# Substitutions in a minibinder against a GCN5-related N-acetyltransferase

The target was a GCN5-related N-acetyltransferase.

Target sequence: MGNLIYLRPLVPEDAKISYQWRNDPRIWEFTEFKPTSIITEEIETKWLEAKLKKANDQRFAICLSDTNQYIGNIQIIDIESNKGEFHLFIGEKQFWRKGIGMNAAKLILQYGFFDMKLEMIFLFVHKNNTAALSIYDKLGFITVHKRHNQFKMVLTKSMYLLENKFSEDRMTDNEAIS

Starting minibinder: MTAEELGKKLIKLLEETNSDKIMSYARKLADPEITLEEFRDILVEFIESDEFVKLSKKQILALVKFANRKVEELQ

Computed backbone of the complex, before any changes:
Amino acid sequence: MGNLIYLRPLVPEDAKISYQWRNDPRIWEFTEFKPTSIITEEIETKWLEAKLKKANDQRFAICLSDTNQYIGNIQIIDIESNKGEFHLFIGEKQFWRKGIGMNAAKLILQYGFFDMKLEMIFLFVHKNNTAALSIYDKLGFITVHKRHNQFKMVLTKSMYLLENKFSEDRMTDNEAIS
Amino acid sequence: MTAEELGKKLIKLLEETNSDKIMSYARKLADPEITLEEFRDILVEFIESDEFVKLSKKQILALVKFANRKVEELQ
């Protein structure tokens, strides 16, 4: 049984929580960037304020429905020509491998294809991040490019509709983004 | 199957798009004289193009199968 979650817009005040996640080396394990100094709340706030001004980004907080606890970020960024780049991380490790990432991804994909009217969502994932690869494969993403340590995966609206037609036979009511 | 055989199947399948731009990408990718660097550059350009979203899942999977084999042969 997994925790119910909802998505809400990310706000600058979320930096008071998220900066703490940035200082855990485990969140950087599968990234090409590794911070060289301590990330302070001020650094995170300024970074987030700058990112939230970008009109072609949609950034969300992942929150637990029962407690409203903010536990991770999910986003579609650099939206151009109805295509956008997906990113997801769960900052609170006790919630890793509990289906939350899959559920958050389902919500943002539905929002991206239907409300944002995207035609394609793509992502980059480290080749050794097998947990993330498993999630994205189950969501219908296909690896289209492999270079060095990263895979580029894509999901078009037509692929999403086909995959969700089969999945909807087992799904319950719609989840909402508030 | 060889990259040549997969490329021929891909080109036939992509004819269903009726897109001169898609067919132009496909012919460039299937050029027997293409280098690995050229292949990767053209493949990325195609994937990022507005034409790519017109492909069906079957067509994307065929492209990926062809591309993986072609890269293996060009190494």

All structures and binding effects described here came from computation, not from measurement.

## F52Y/L61F

With F52Y/L61F, the binder was predicted to bind far less readily than the starting design, which served as the first template. In that template, binder Phe52 rested against target Met120, and binder Leu61 against target Ile142. The mutant could not be placed reliably on the target. An added hydroxyl or a bulkier ring may have disturbed these nonpolar contacts, but the two effects could not be separated.

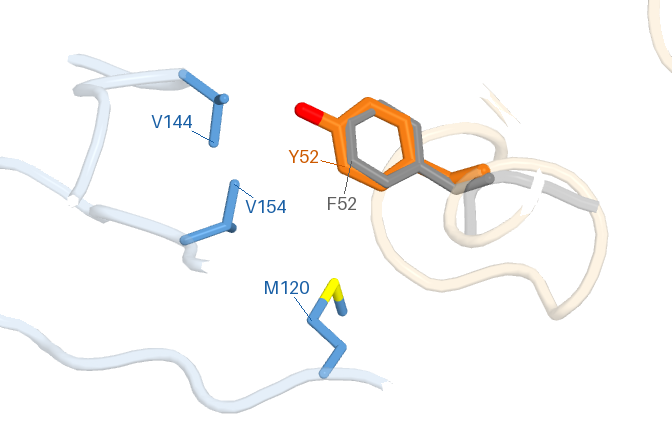
F52Y overlaid on the template's pose, with the old side chain gray, the new one orange, and target Met120, Val144 and Val154 blue. In every panel, a dashed line is a polar contact in that particular model; the text follows the consensus of the predictions, so the two can differ.

## R40Q/F52W

Carrying R40Q/F52W, the mutant was predicted to be a weaker binder than the template. Binder Arg40 had made no consistent contact, so suspicion fell on the larger ring replacing Phe52 beside target Met120. This remained an inference, since the substitutions came together and the mutant's position was uncertain.

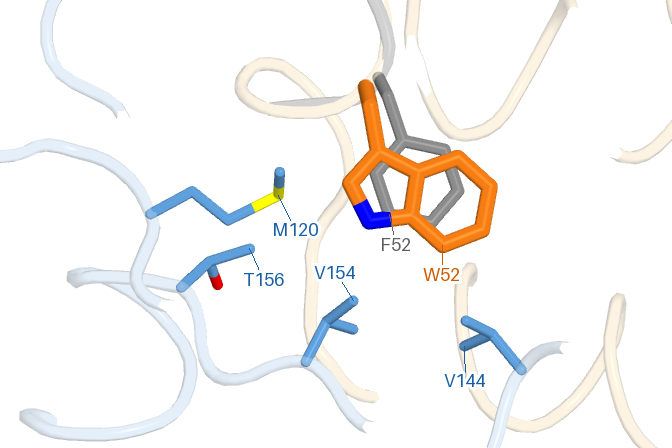
F52W with target Met120, Val144, Val154 and Thr156.

## V53R

Predicted binding after V53R was much weaker. Binder Val53 had packed against Glu119, in a target loop. Arginine can pair with glutamate, yet no dependable complex emerged, suggesting that a compact side chain mattered more here than a complementary charge.

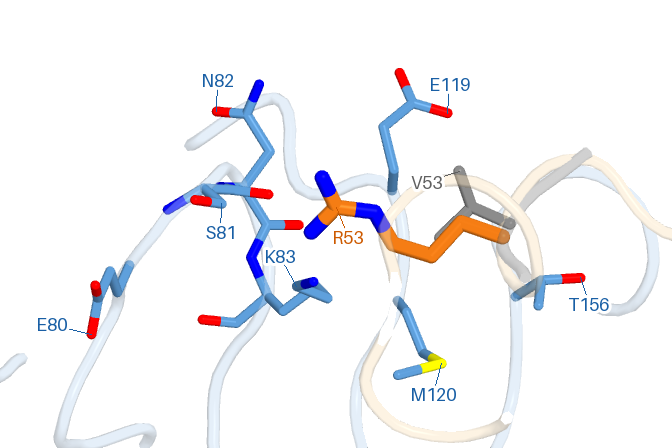
V53R overlaid on the template's pose, with target residues including Lys83, Glu119 and Met120.

## E48H/D50E

The E48H/D50E mutant fell far short of the template in the predictions. Binder Glu48 had formed a backbone hydrogen bond to target Lys83 and a salt bridge with target Lys152, while binder Asp50 paired with Lys83. Histidine removed one negative charge, and glutamate lengthened the reach of the other. Either could have upset the lysine pairings, and no clear binding mode remained.

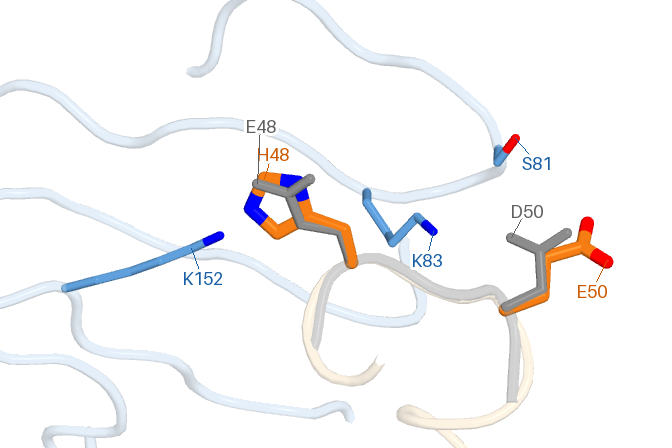
E48H/D50E overlaid on the template's pose, with target Ser81, Lys83 and Lys152.

## V64L

Given V64L, the binder was expected to engage the target far less readily. Val64, on binder helix 5, had sat against Val144 on a target strand. Leucine is also nonpolar but reaches farther, and the mutant's uncertain placement suggested little room for the extra length.

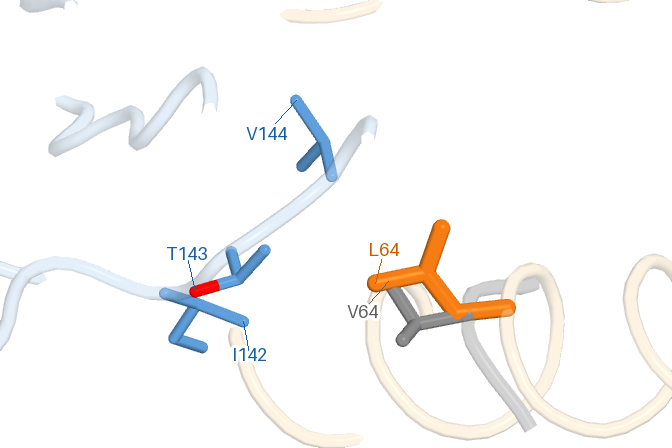
V64L with target Ile142, Thr143 and Val144.

## D50S/F52M

Bearing D50S/F52M, the mutant was modelled as a much weaker binder than the template. Serine lacked the charge with which binder Asp50 had paired with target Lys83, and a flexible methionine replaced the ring against target Met120. With no trustworthy arrangement to inspect, neither substitution could be singled out.

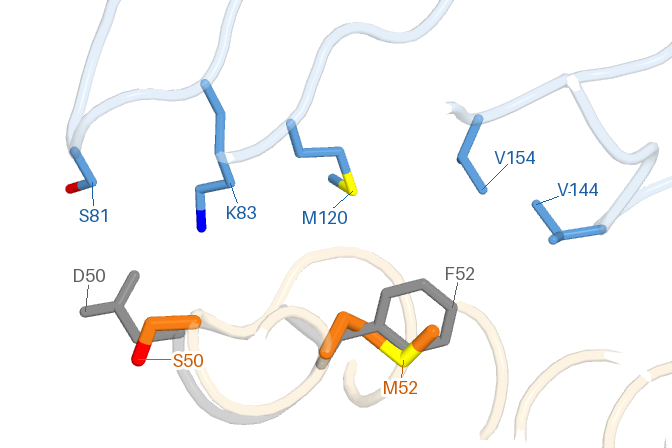
D50S/F52M overlaid on the template's pose, with target Ser81, Lys83, Met120, Val144 and Val154.

## I47K

Computed binding after I47K was far weaker. Ile47, on binder helix 3, had packed against target Val144, whereas the mutant found no well-defined position. Burying a charged amine against a nonpolar side chain is costly, which plausibly explained the loss.

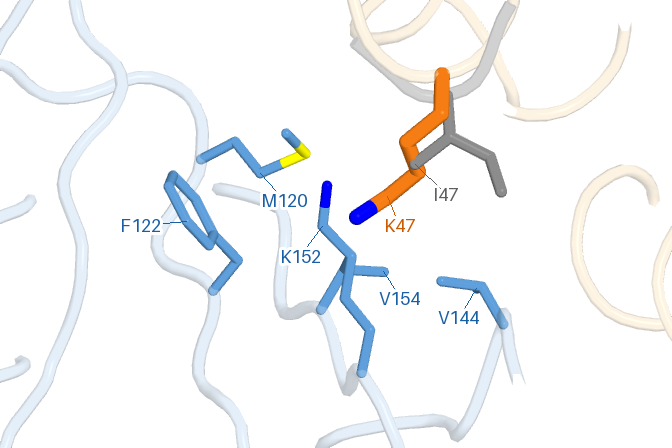
I47K overlaid on the template's pose, with target Met120, Phe122, Val144, Lys152 and Val154.

## I60Q

In the modelling, I60Q underperformed the template by a wide margin. Binder Ile60 had made a hydrophobic contact with target Ile142, and the mutant could not be positioned with confidence. Glutamine's amide needs hydrogen-bond partners, which an isoleucine side chain cannot supply, so polarity was a likely cause.

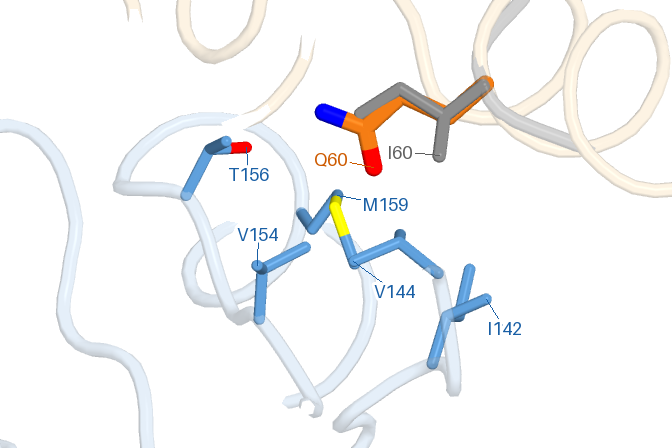
I60Q overlaid on the template's pose, with target residues including Ile142, Val144 and Met159.

## R40K/I47T

With R40K/I47T, the binder was predicted to bind about as before, and the template was kept. Binder Lys40, like the arginine, had no lasting partner, while Thr47 preserved the packing against target Val144. Threonine is uncharged and branches at the same carbon as isoleucine, which may explain why it was tolerated in this pair where lysine at 47 had not been.

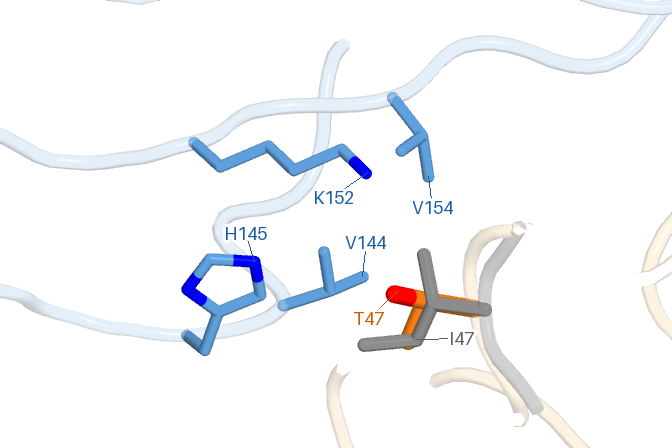
I47T with target Val144, His145, Lys152 and Val154.

## I60T

Carrying I60T, the mutant was expected to be a far weaker binder than the template. Binder Ile60 had leaned on target Ile142, and with threonine no reliable complex was obtained. Two differently shaped polar residues had now fared poorly here, pointing to a need for hydrophobic bulk.

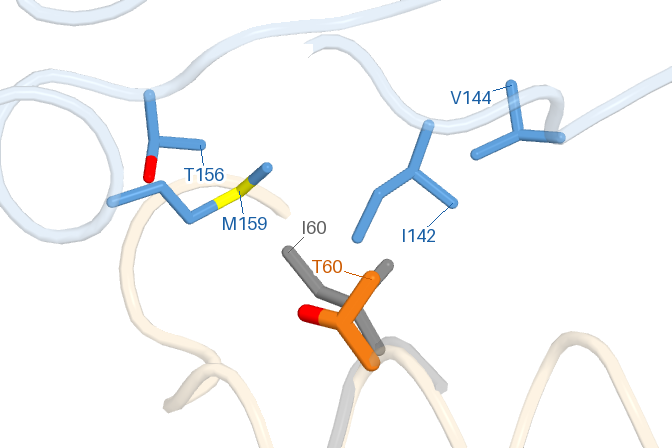
I60T overlaid on the template's pose, with target Ile142, Val144, Thr156 and Met159.

## E48D

Predicted binding after E48D was much stronger, and this mutant became the template. Binder Asp48 kept both of the glutamate's interactions, the backbone hydrogen bond to target Lys83 and the salt bridge with target Lys152. These contacts alone therefore did not explain the gain. Possibly the shorter side chain held the same charge in place with less loss of flexibility.

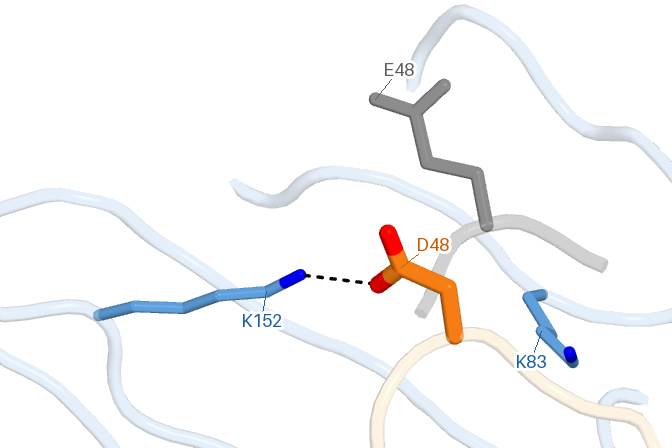
E48D with target Lys83 and Lys152.

## F52V

The F52V mutant was computed to perform far below the new template. Binder Phe52 had packed against target Met120, and with valine the binding mode was unresolved. Unlike the earlier substitutions at this position, this one came alone, giving direct evidence that the phenylalanine mattered. Valine was probably too small to fill the ring's space.

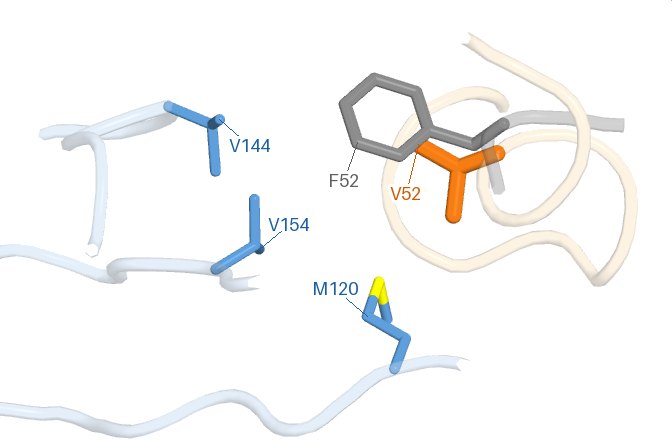
F52V with target Met120, Val144 and Val154.

## T2A/L61K

After T2A/L61K, the binder was predicted to bind less readily. Binder position 2, in a loop, had no regular contact with the target in either form. Binder Lys61 still lay against target Ile142, as leucine had. A charge beside that nonpolar residue was the likelier cause, although T2A could not be excluded.

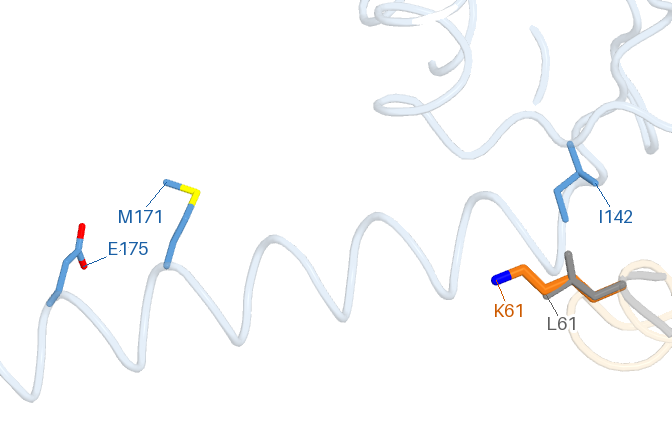
L61K with target Ile142, Met171 and Glu175.

## D48N/K57Y

Bearing D48N/K57Y, the mutant was modelled as a much weaker binder than the template. Asparagine resembled binder Asp48 in shape but lacked the charge for the salt bridge with target Lys152. Tyrosine put a rigid ring where binder Lys57 had lain along target Ile142 and Met159. The resulting complex was too uncertain to interpret, and either substitution could have been responsible.

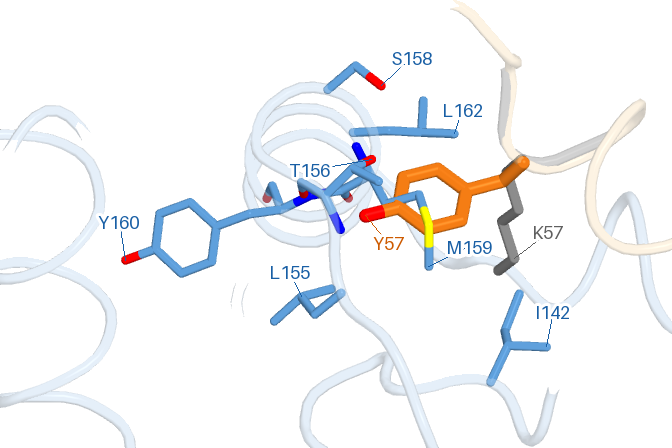
K57Y overlaid on the template's pose, with target residues including Ile142, Met159 and Leu162.

## V64L on the E48D template

Computed binding after V64L was again far weaker. This time the mutant could be placed, and binder Leu64 touched target Ile142 as well as Val144, the valine's partner. Reaching another residue did not mean a better fit, and the longer side chain may have crowded the target strand.

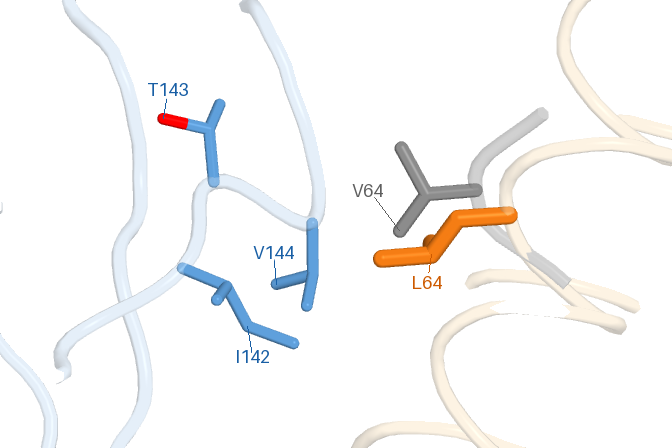
V64L with target Ile142, Thr143 and Val144.

## L43V/I47V

The L43V/I47V mutant greatly underperformed the template in the predictions. Binder Leu43 had grazed target Val144 and His145, whereas Val43 brushed only Val144. Binder Ile47 had packed against target Val144 and Lys152 in this template, and Val47 retained only Val144. Shortening both side chains may have loosened helix 3 against the target. Since the similarly small threonine had been tolerated at 47, size at that position alone was not a sufficient explanation.

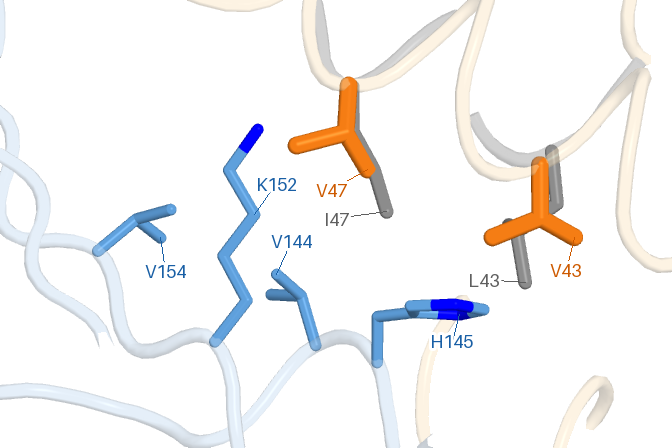
L43V/I47V with target Val144, His145, Lys152 and Val154.

## V53L

With V53L, the binder was expected to bind less readily. Binder Leu53 kept the valine's contacts with target Glu119 and Met120 and also reached Lys83, while binder Phe52 gained a contact with target Val154. The added packing did not account for the decline, but together with V53R the result suggested a preference for a short side chain.

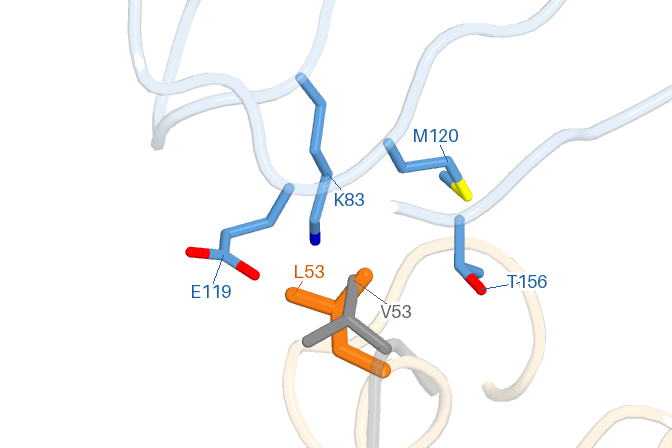
V53L with target Lys83, Glu119, Met120 and Thr156.

## R40Y/V44E

Carrying R40Y/V44E, the mutant was predicted to be a stronger binder than the template, and it took over that role. Where binder Arg40 had lacked a stable partner, Tyr40 packed against target His145 and Arg147. Binder Glu44 retained the valine's packing against His145 and added a hydrogen bond to it, along with a salt bridge to Arg147. Removing a positive charge and adding a negative one probably suited this basic stretch of the target, although neither substitution was tested alone.

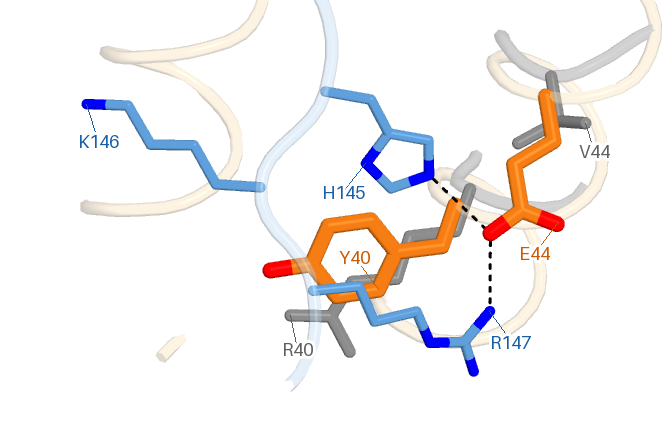
R40Y/V44E with target His145, Lys146 and Arg147.

## The final design

The best design overall carried R40Y/V44E/E48D. It was predicted to bind far better than the starting design, and its interface was modelled with confidence.

Final sequence: MTAEELGKKLIKLLEETNSDKIMSYARKLADPEITLEEFYDILEEFIDSDEFVKLSKKQILALVKFANRKVEELQ

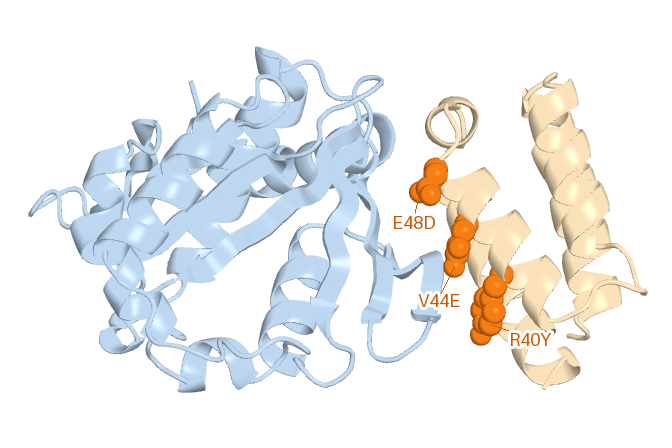
The whole final complex, with the target pale blue, the binder pale orange, and the side chains of R40Y/V44E/E48D as orange spheres.

## What this target wants from a binder

The predictions favored closely fitted nonpolar side chains against the target's strands. Binder Phe52 and Val53 met target Met120, binder Ile47 and Val64 met target Val144, and binder Ile60 and Leu61 met target Ile142. The clearest preferences were for phenylalanine at 52, compact valines at 53 and 64, and a hydrophobic residue at 60. Binder Lys57 contributed both its hydrocarbon stem, against target Ile142, Met159 and Leu162, and its charge, paired with target Glu163.

Around this patch, the predictions favored acidic binder residues facing basic target residues: Asp48 with Lys152, Asp50 with Lys83, and Asp41 and Glu44 with Arg147. Aspartate was much preferred to glutamate at 48, and backbone hydrogen bonds linked binder Asp48 and Ser49 to target Lys83. Binder Tyr40 and Glu44 were favored as a pair against target His145 and Arg147.

The predictions argued against lysine at binder position 47, polar residues at 60, longer side chains at 53 or 64, and replacement of Phe52. Mutants that removed the charge at 48 or 50, replaced Lys57 or Leu61, or shortened both 43 and 47 also lost ground, although that evidence came only from paired substitutions.